Scientist: The target is acyl-coenzyme A thioesterase THEM4.

Target sequence: MAGPEDVLNGGIIATIIDCHSICTAIADAYRRENREINTKPFIWYVTASLKIDYLRPTPIAELVTLRSRIKEVKGKKTIVLCSLYSGDEERVKAEVVAVRVPVDMWYKG

Starting minibinder: DDDDYEQEIKLNKDMIDVLIRLMKGEGFEDPIKEFIKDMKEQSSKRNRIIVYLLFVPLMKKLFERNKKSFSKEKFEEIIEELKEIAFKD

Computed backbone of the complex, before any changes:
């Protein structure tokens, strides 16, 4: 366990933010196509860049809330803004660039 | 301008614990049971699918990398259960 005992590790935080931002981009793409999420033909994105600002520690004992929004969609590229909260305080903020990819190599369902 | 899409997800200790244990190659039987219970209680199918898309690909990747204390058969049963819960009408 890296860092203090009751604080969420920064690597874990980055992983969660990355995954949430990608699934946000996926969900948005389905919405734009007027399709129910996770229906064929499948839509998938991969992370092109991840910029994370660790503003203050994230206590493990509290509920962690992730809120993301689509900043921009341009061709295959989607920019997602993601903030991580604990105890009503923004603990981490991130900007994630997601790129839409050919589905058969990346996701089967 | 046009309907900015926003998405919120709440992670409790058990969901985080599953990820921590998978990264360490440890057993995660207790926290995964609580995670499954929480998913079953979520009435929103859309939210269950979003959680599925967030966690399952990551769980699979971490399991293949670190599968020391958990059988592949048991892991696949858990993944199939999560899928059934996520897509339940």
């Amino acid at each position: 366990m890296a860092g203090p005992e009751d604080v969420l590790n920064g690597g874990i935080i980055a992983t969660i933010i990355d995954c949430h931002s990608i699934c946000t981009a996926i969900a948005d793409a389905y919405r734009r196509e007027n399709r129910e999420i996770n229906t064929k033909p499948f839509i998938w994105y991969v992370t092109a860049s991840l910029k994370i600002d660790y503003l203050r520690p994230t206590p493990i004992a509290e509920l962690v809330t992730l809120r993301s929004r689509i900043k921009e969609v341009k061709g295959k590229k989607t920019i997602v803004l993601c903030s991580l909260y604990s105890g009503d305080e923004e603990r981490v903020k991130a900007e994630v660039v997601a790129v839409r990819v050919p589905v058969d190599m990346w996701y089967k369902g | 301008d046009d309907d900015d899409y926003e998405q919120e997800i709440k992670l409790n200790k058990d969901m985080i614990d599953v990820l921590i244990r998978l990264m360490k190659g440890e057993g995660f039987e207790d926290p995964i049971k609580e995670f499954i219970k929480d998913m079953k209680e979520q009435s929103s199918k859309r939210n269950r699918i979003i959680v599925y898309l967030l966690f399952v690909p990551l769980m699979k990747k971490l399991f293949e990398r670190n599968k020391k204390s958990f059988s592949k058969e048991k892991f696949e049963e858990i993944i199939e259960e999560l899928k059934e819960i996520a897509f339940k009408d």

Every structure and binding outcome here comes from computation, not experiment.

In the first step, the binder takes K24->W and F87->Y. Does that at least match the starting design?

Colleague: No, it is predicted to fall short. On helix 4, Y87 hydrogen-bonds to target N38, which F87 only rests against. On helix 1, position 24 hardly reaches the target as either residue. The new bonding doesn't explain a loss, and neither change can be singled out.

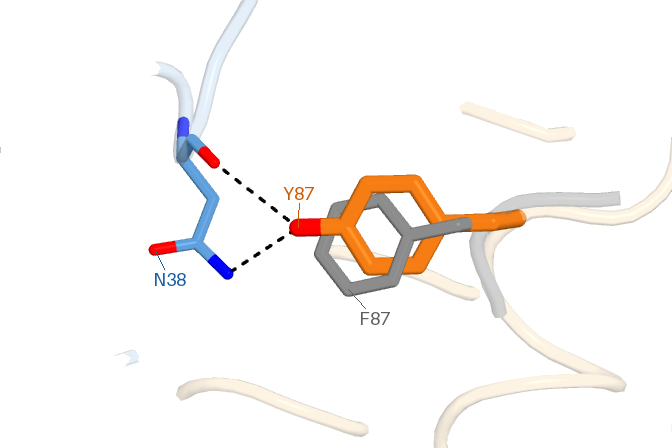
F87->Y beside target N38, with the old side chain in gray, the new one in orange and the target in blue. These views use one predicted model apiece and draw its polar contacts as dashes; some don't hold up in repeat predictions, and the text doesn't count them.

Scientist: Is N12->V, in a binder loop, expected to enhance or reduce affinity?

Colleague: It is expected to reduce it sharply, and the variant has no reliable modelled pose. N12 only grazes target L63. Asparagine can adopt backbone angles that branched valine resists, so it may shape the turn between the binder's strand and helix 1.

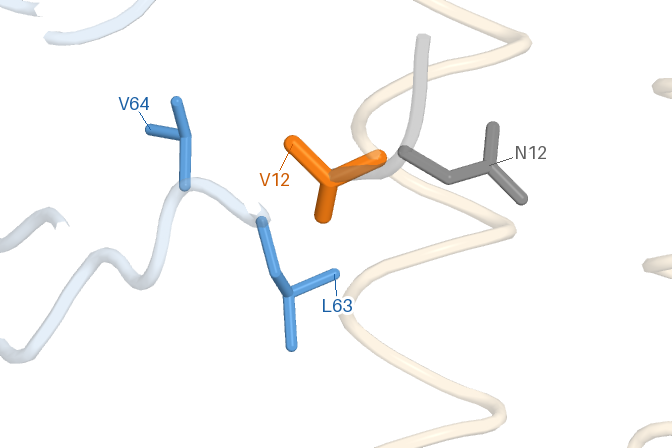
N12->V near target L63 and V64, with the variant laid onto the earlier design's pose.

Scientist: How does V56->A on helix 3 affect the favourability of binding?

Colleague: It goes up in the prediction, so this becomes the working design. Neither side chain holds a steady contact with the target, and binder L54 even loses target C23, so contacts don't account for the gain. Alanine suits helices better than valine, which may help.

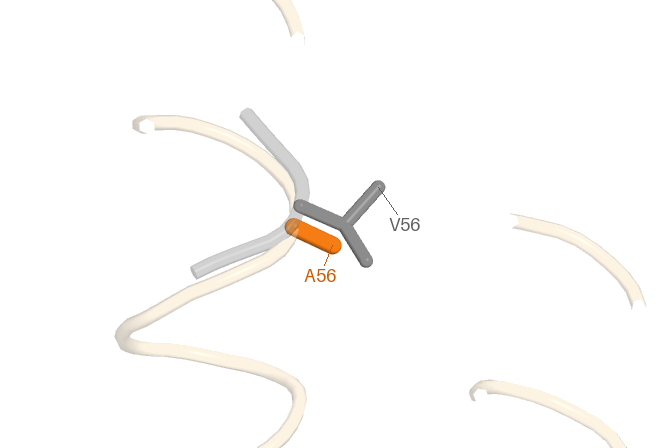
V56->A, with no target residue close enough to be drawn.

Scientist: Suppose Q7->L and I9->L go into the binder's strand. What happens to binding?

Colleague: Predicted binding decreases. Both positions keep their backbone pairing with the target's strand, at S68 and L66. But leucine cannot make Q7's side-chain hydrogen bond to target T24, and L9 lies against target H20 without I9's side-chain contact with L66. Either loss could matter.

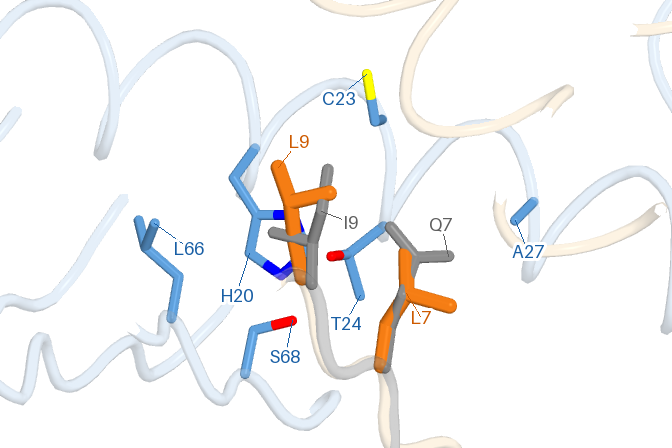
Q7->L and I9->L among target H20, T24, L66 and S68.

Scientist: Is Q7->L alone worth synthesizing for tighter binding?

Colleague: No, it is predicted to bind worse. L7 sits against H20, C23 and T24 of the target's helix, and its backbone bonds to H20, but the hydrogen bond to T24 is gone. I infer that threonine's hydroxyl prefers a polar partner to extra hydrophobic contact.

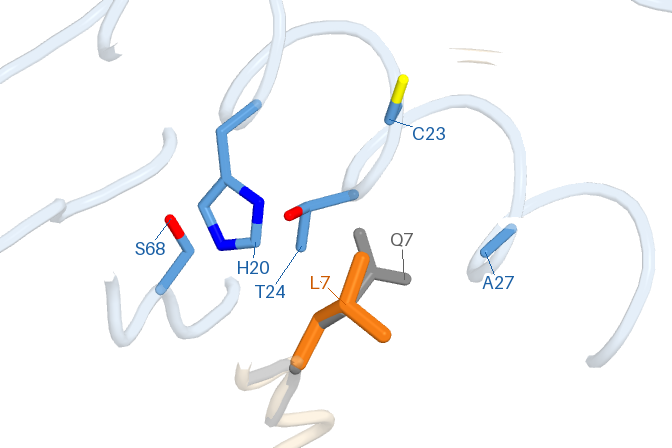
Q7->L against target H20, C23 and T24.

Scientist: Does Q7->L with Y52->F hold level with the working design?

Colleague: No, it falls far short in the prediction. The bond to target T24 is lost again, and on helix 3, F52 gives up Y52's faint contact with target Y107 and G109. The drop exceeds that of Q7->L alone, hinting that the tyrosine hydroxyl is useful, at least in this combination.

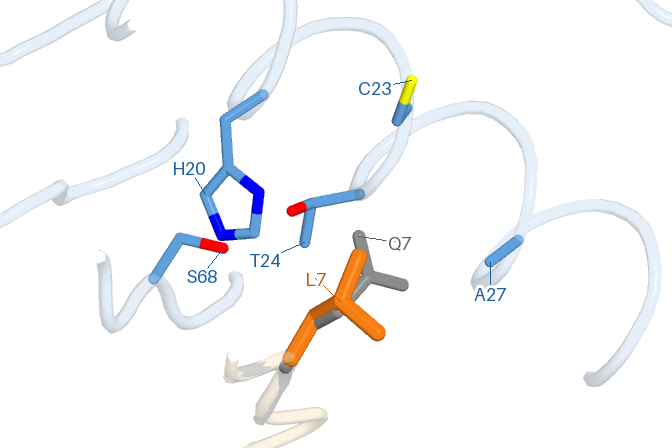
Q7->L, from the variant that also has Y52->F, near target H20, C23 and T24.

Scientist: Should K13->P raise or lower affinity?

Colleague: It is expected to raise it, and it joins V56->A in the working design. K13 only brushes target I60, whereas P13 settles against A61 and E62 in the same target loop. Proline often suits the start of a helix, so it may also steady helix 1.

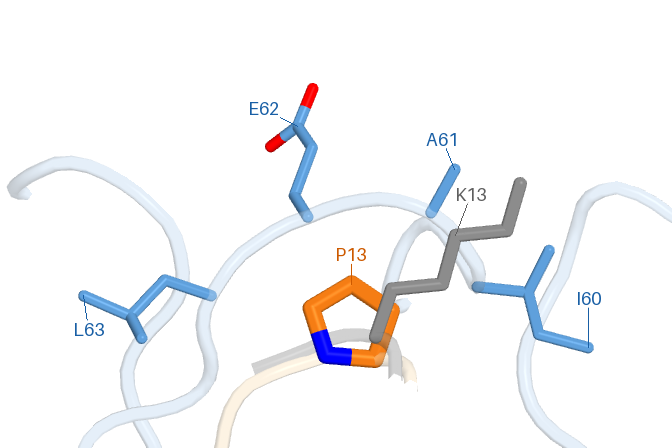
K13->P beside the target loop of I60, A61, E62 and L63.

Scientist: What does L54->F on helix 3 do to the favourability of binding?

Colleague: It is essentially unaffected in the prediction, so the change isn't kept. L54 touches target C19 and H20, and the larger ring adds target I16, C23 and L66. Contacts on helix 1 shift, with binder I16 losing target L8 and binder I20 losing target I12, so gains and losses may cancel.

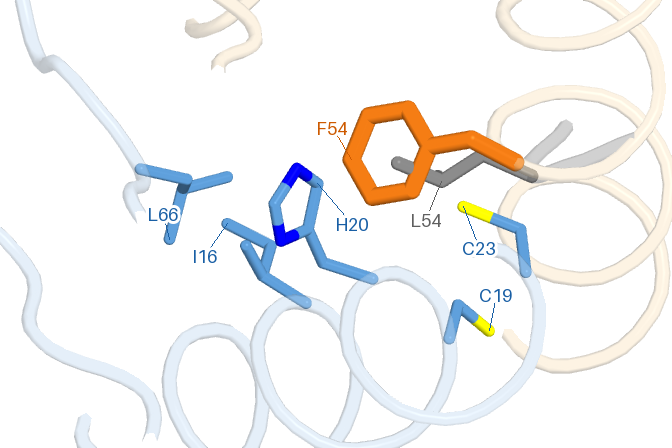
L54->F among target I16, C19, H20, C23 and L66.

Scientist: What happens to binding with Y5->G and L11->I?

Colleague: It is predicted to decrease. In the binder's opening loop, Y5 covers target T24, A27, D28, R31 and I70, and its backbone bonds to I70. Glycine leaves only glancing contact. On the strand, I11 retains L11's contacts with target I16, V64 and L66. The missing ring is the likelier cause, though it isn't isolated.

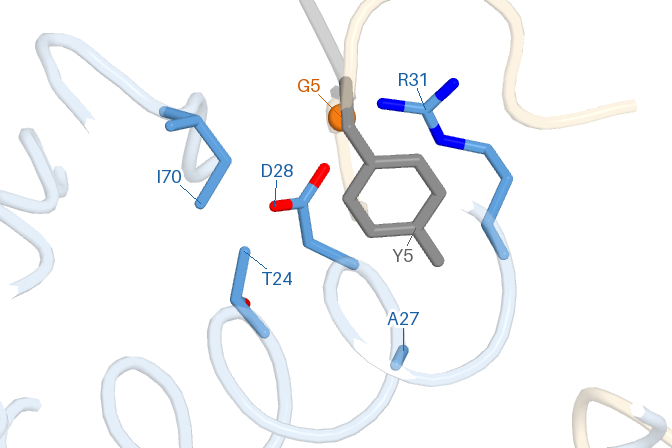
Y5->G near target T24, A27, D28, R31 and I70.

Scientist: With P13 now in place, is Q7->L worth making?

Colleague: No, it is predicted to bind far worse. L7 still lies against target H20 and T24, but loses the hydrogen bond to T24 and part of the bonding to S68. The leucine fares poorly on both backgrounds, which supports a need for the glutamine's amide.

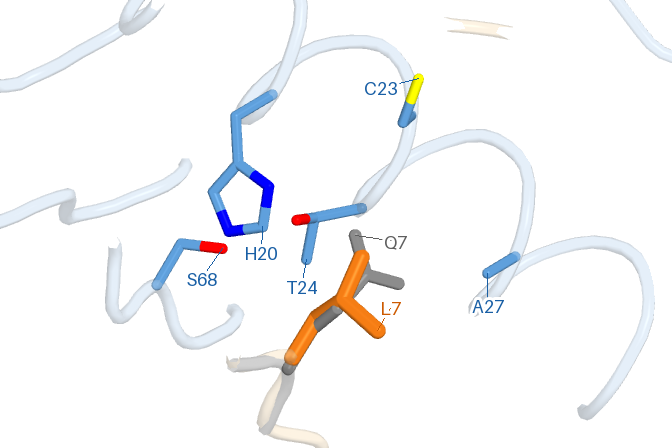
Q7->L beside target H20, T24 and S68.

Scientist: Is a variant with D4->Y and E6->G at least as good as the working design?

Colleague: No, it is predicted to be weaker. Before and after, loop position 4 just skims target I70, and strand position 6 skims target S68 and R69. Those contacts explain little. Glycine might loosen the strand, and the pair removes negative charge near the target's arginines.

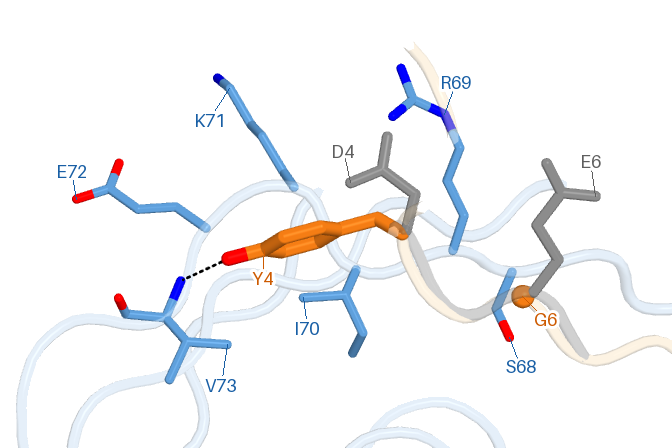
D4->Y and E6->G near target S68, R69 and I70.

Scientist: Is P57->V on helix 3 likely to enhance affinity or reduce it?

Colleague: The prediction is a reduction. P57 rests on target W44, and valine adds target C19, I22 and C23. However, binder L11 comes away from target I16 and L66. The proline may shape helix 3 so that it and the strand can seat together.

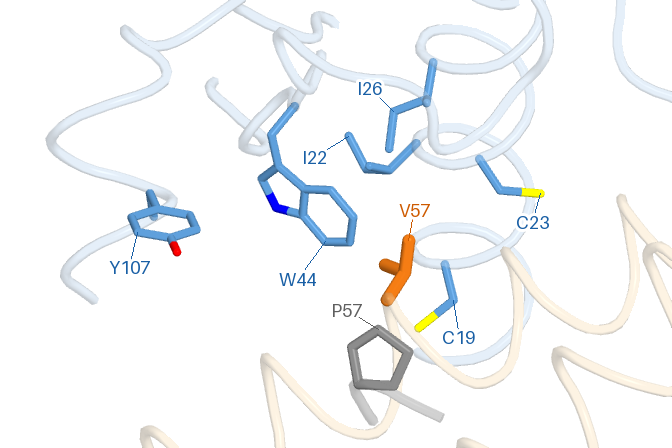
P57->V among target C19, I22, C23 and W44.

Scientist: How does D4->Y by itself affect the favourability of binding?

Colleague: The computed outcome is about the same, and the working design stays. Position 4 trades a faint contact with target I70 for one with R31, while binder D3 forms a salt bridge to R31. This tolerance points to E6->G as the problem in the earlier pair, alone or in combination.

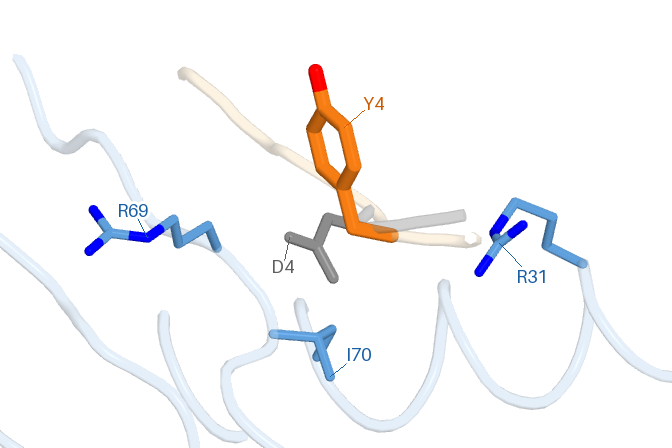
D4->Y near target R31, R69 and I70.

Scientist: If D3->Y and L53->F go in together, what happens to binding?

Colleague: Predicted binding drops steeply. Position 3 stays at the fringe of target R31. On helix 3, L53 touches target Y107, whereas F53 moves to target C23, I37 and N38, and binder L11 loses target I16 and L66. The ring may push the binder out of position, but losing D3's charge could also contribute.

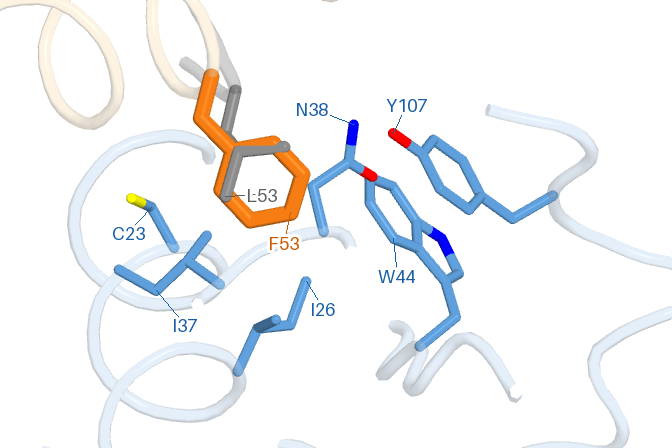
L53->F among target C23, I37, N38 and Y107.

Scientist: Would I9->Q be worth synthesizing for a tighter binder?

Colleague: No, it is expected to bind much worse. Q9 keeps the backbone bond to target L66 but loses I9's packing on target H20, and binder K10 loses its hydrogen bond to target T65. Isoleucine is hydrophobic and favors strands, and this site probably benefits from both properties.

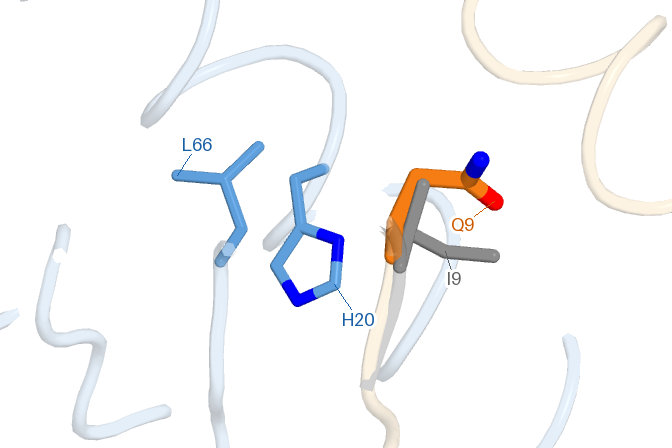
I9->Q beside target H20 and L66.

Scientist: Does K83->A on helix 4 match the working design?

Colleague: No, it is predicted to fall well below it. K83 only just reaches target G109, and alanine has no steady contact. Elsewhere, binder L11 loses target L66 and binder M23 loses target T15. The lysine's reach or charge may help position the binder, but so slight a contact doesn't explain so large a drop.

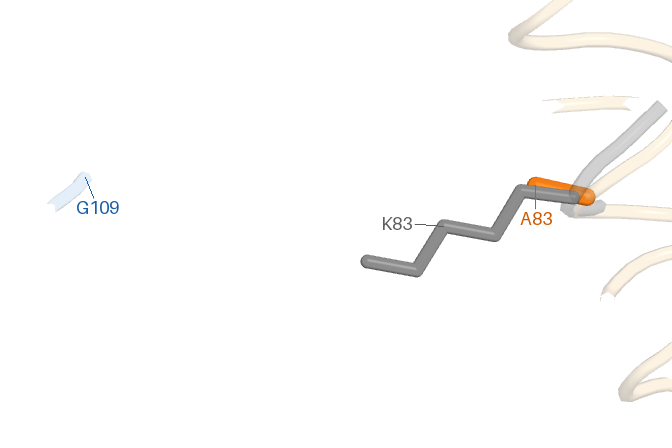
K83->A near target G109.

Scientist: Are K10->Y and L11->M, both on the strand, expected to enhance or reduce affinity?

Colleague: They are expected to reduce it greatly. Y10 keeps K10's contact with target L63, but lies against T65 instead of hydrogen-bonding to it. M11 retains target I16 and L66 and adds packing on V64. Binder P13 also loses target E62. The lost bond or methionine's flexibility could be responsible.

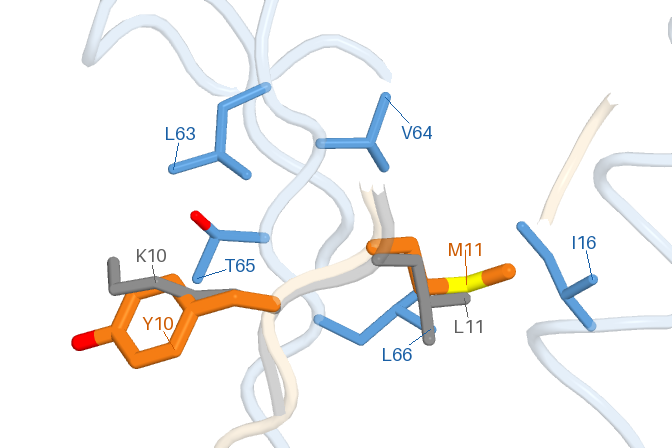
K10->Y and L11->M near target I16, L63, V64, T65 and L66.

Scientist: What does L11->F do to the favourability of binding?

Colleague: It goes far down in the prediction. F11 has the same target partners as L11, packing on I16 and L66 and bonding to the V64 backbone. Around it, though, binder P13 loses target E62, binder I16 loses target V64, and Q7 loses some bonding to target S68. The ring is probably too bulky here.

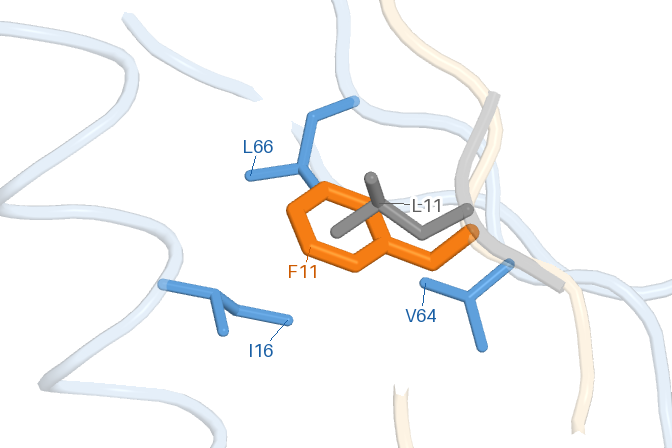
L11->F among target I16, V64 and L66.

Scientist: Suppose L19->I and L54->F are introduced together. What happens to binding?

Colleague: Predicted binding increases, and both are carried forward. On helix 1, I19 packs against target I16, which L19 scarcely reaches. F54 adds target I16 and C23 to L54's contacts with C19 and H20, although binder K10 loses its bond to target T65. Since L54->F alone is neutral, L19->I appears necessary for the gain. It may act alone or help the ring close around target I16.

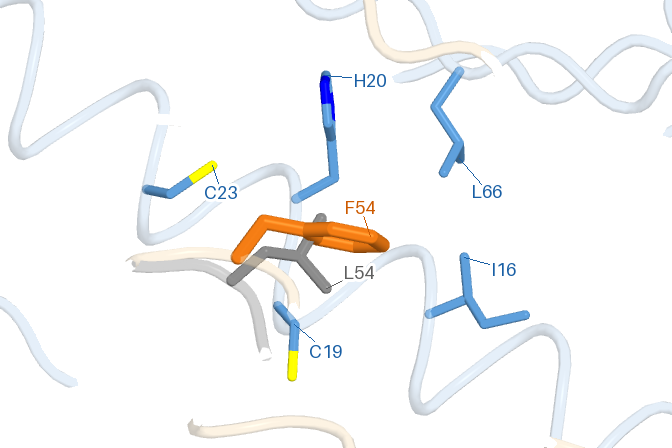
L54->F, from the variant that also has L19->I, among target I16, C19, H20 and C23.

Scientist: Which design is best overall?

Colleague: That one, with K13->P, L19->I, L54->F and V56->A. It is predicted to bind far better than the start, with a confidently modelled interface.

Final sequence: DDDDYEQEIKLNPDMIDVIIRLMKGEGFEDPIKEFIKDMKEQSSKRNRIIVYLFFAPLMKKLFERNKKSFSKEKFEEIIEELKEIAFKD

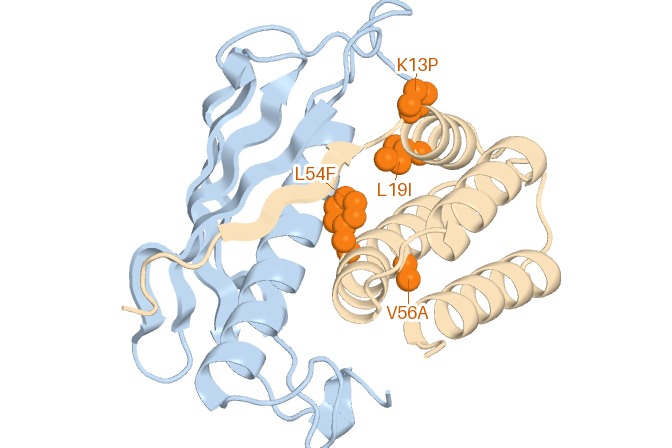
The final complex, with the target in pale blue, the binder in pale orange and the side chains that differ from the start as orange spheres.

Scientist: So what does this target want from a binder?

Colleague: The predictions favor a binder whose backbone pairs with target V64, L66, S68 and I70. Along that stretch, the binder does best with an aromatic Y5, a polar Q7 bonding to target T24, a hydrophobic I9 on target H20, and a leucine at 11 between target I16 and L66. Binder E8 adds a salt bridge to target R67.

The target's helix takes hydrophobic side chains from the binder's helices, with I19 and F54 meeting at target I16, and L58 on target T15 and C19. Binder I49, I50 and L53 cover target I37. At the edges of the final model, binder K61 pairs with target D18, and K83 bonds to the backbone of target G109.

The predictions also favor binder N12, P13, A56 and P57, perhaps for the shape they give the backbone. They argue against leucine at 7, glutamine at 9, phenylalanine at 11, valine at 12 or 57, and alanine at 83. Glycine at 5 or 6 and a ring at 53 are suspect too, though seen only in pairs. Extra contact at one position is no guarantee of better predicted binding, especially when the strand loses its grip.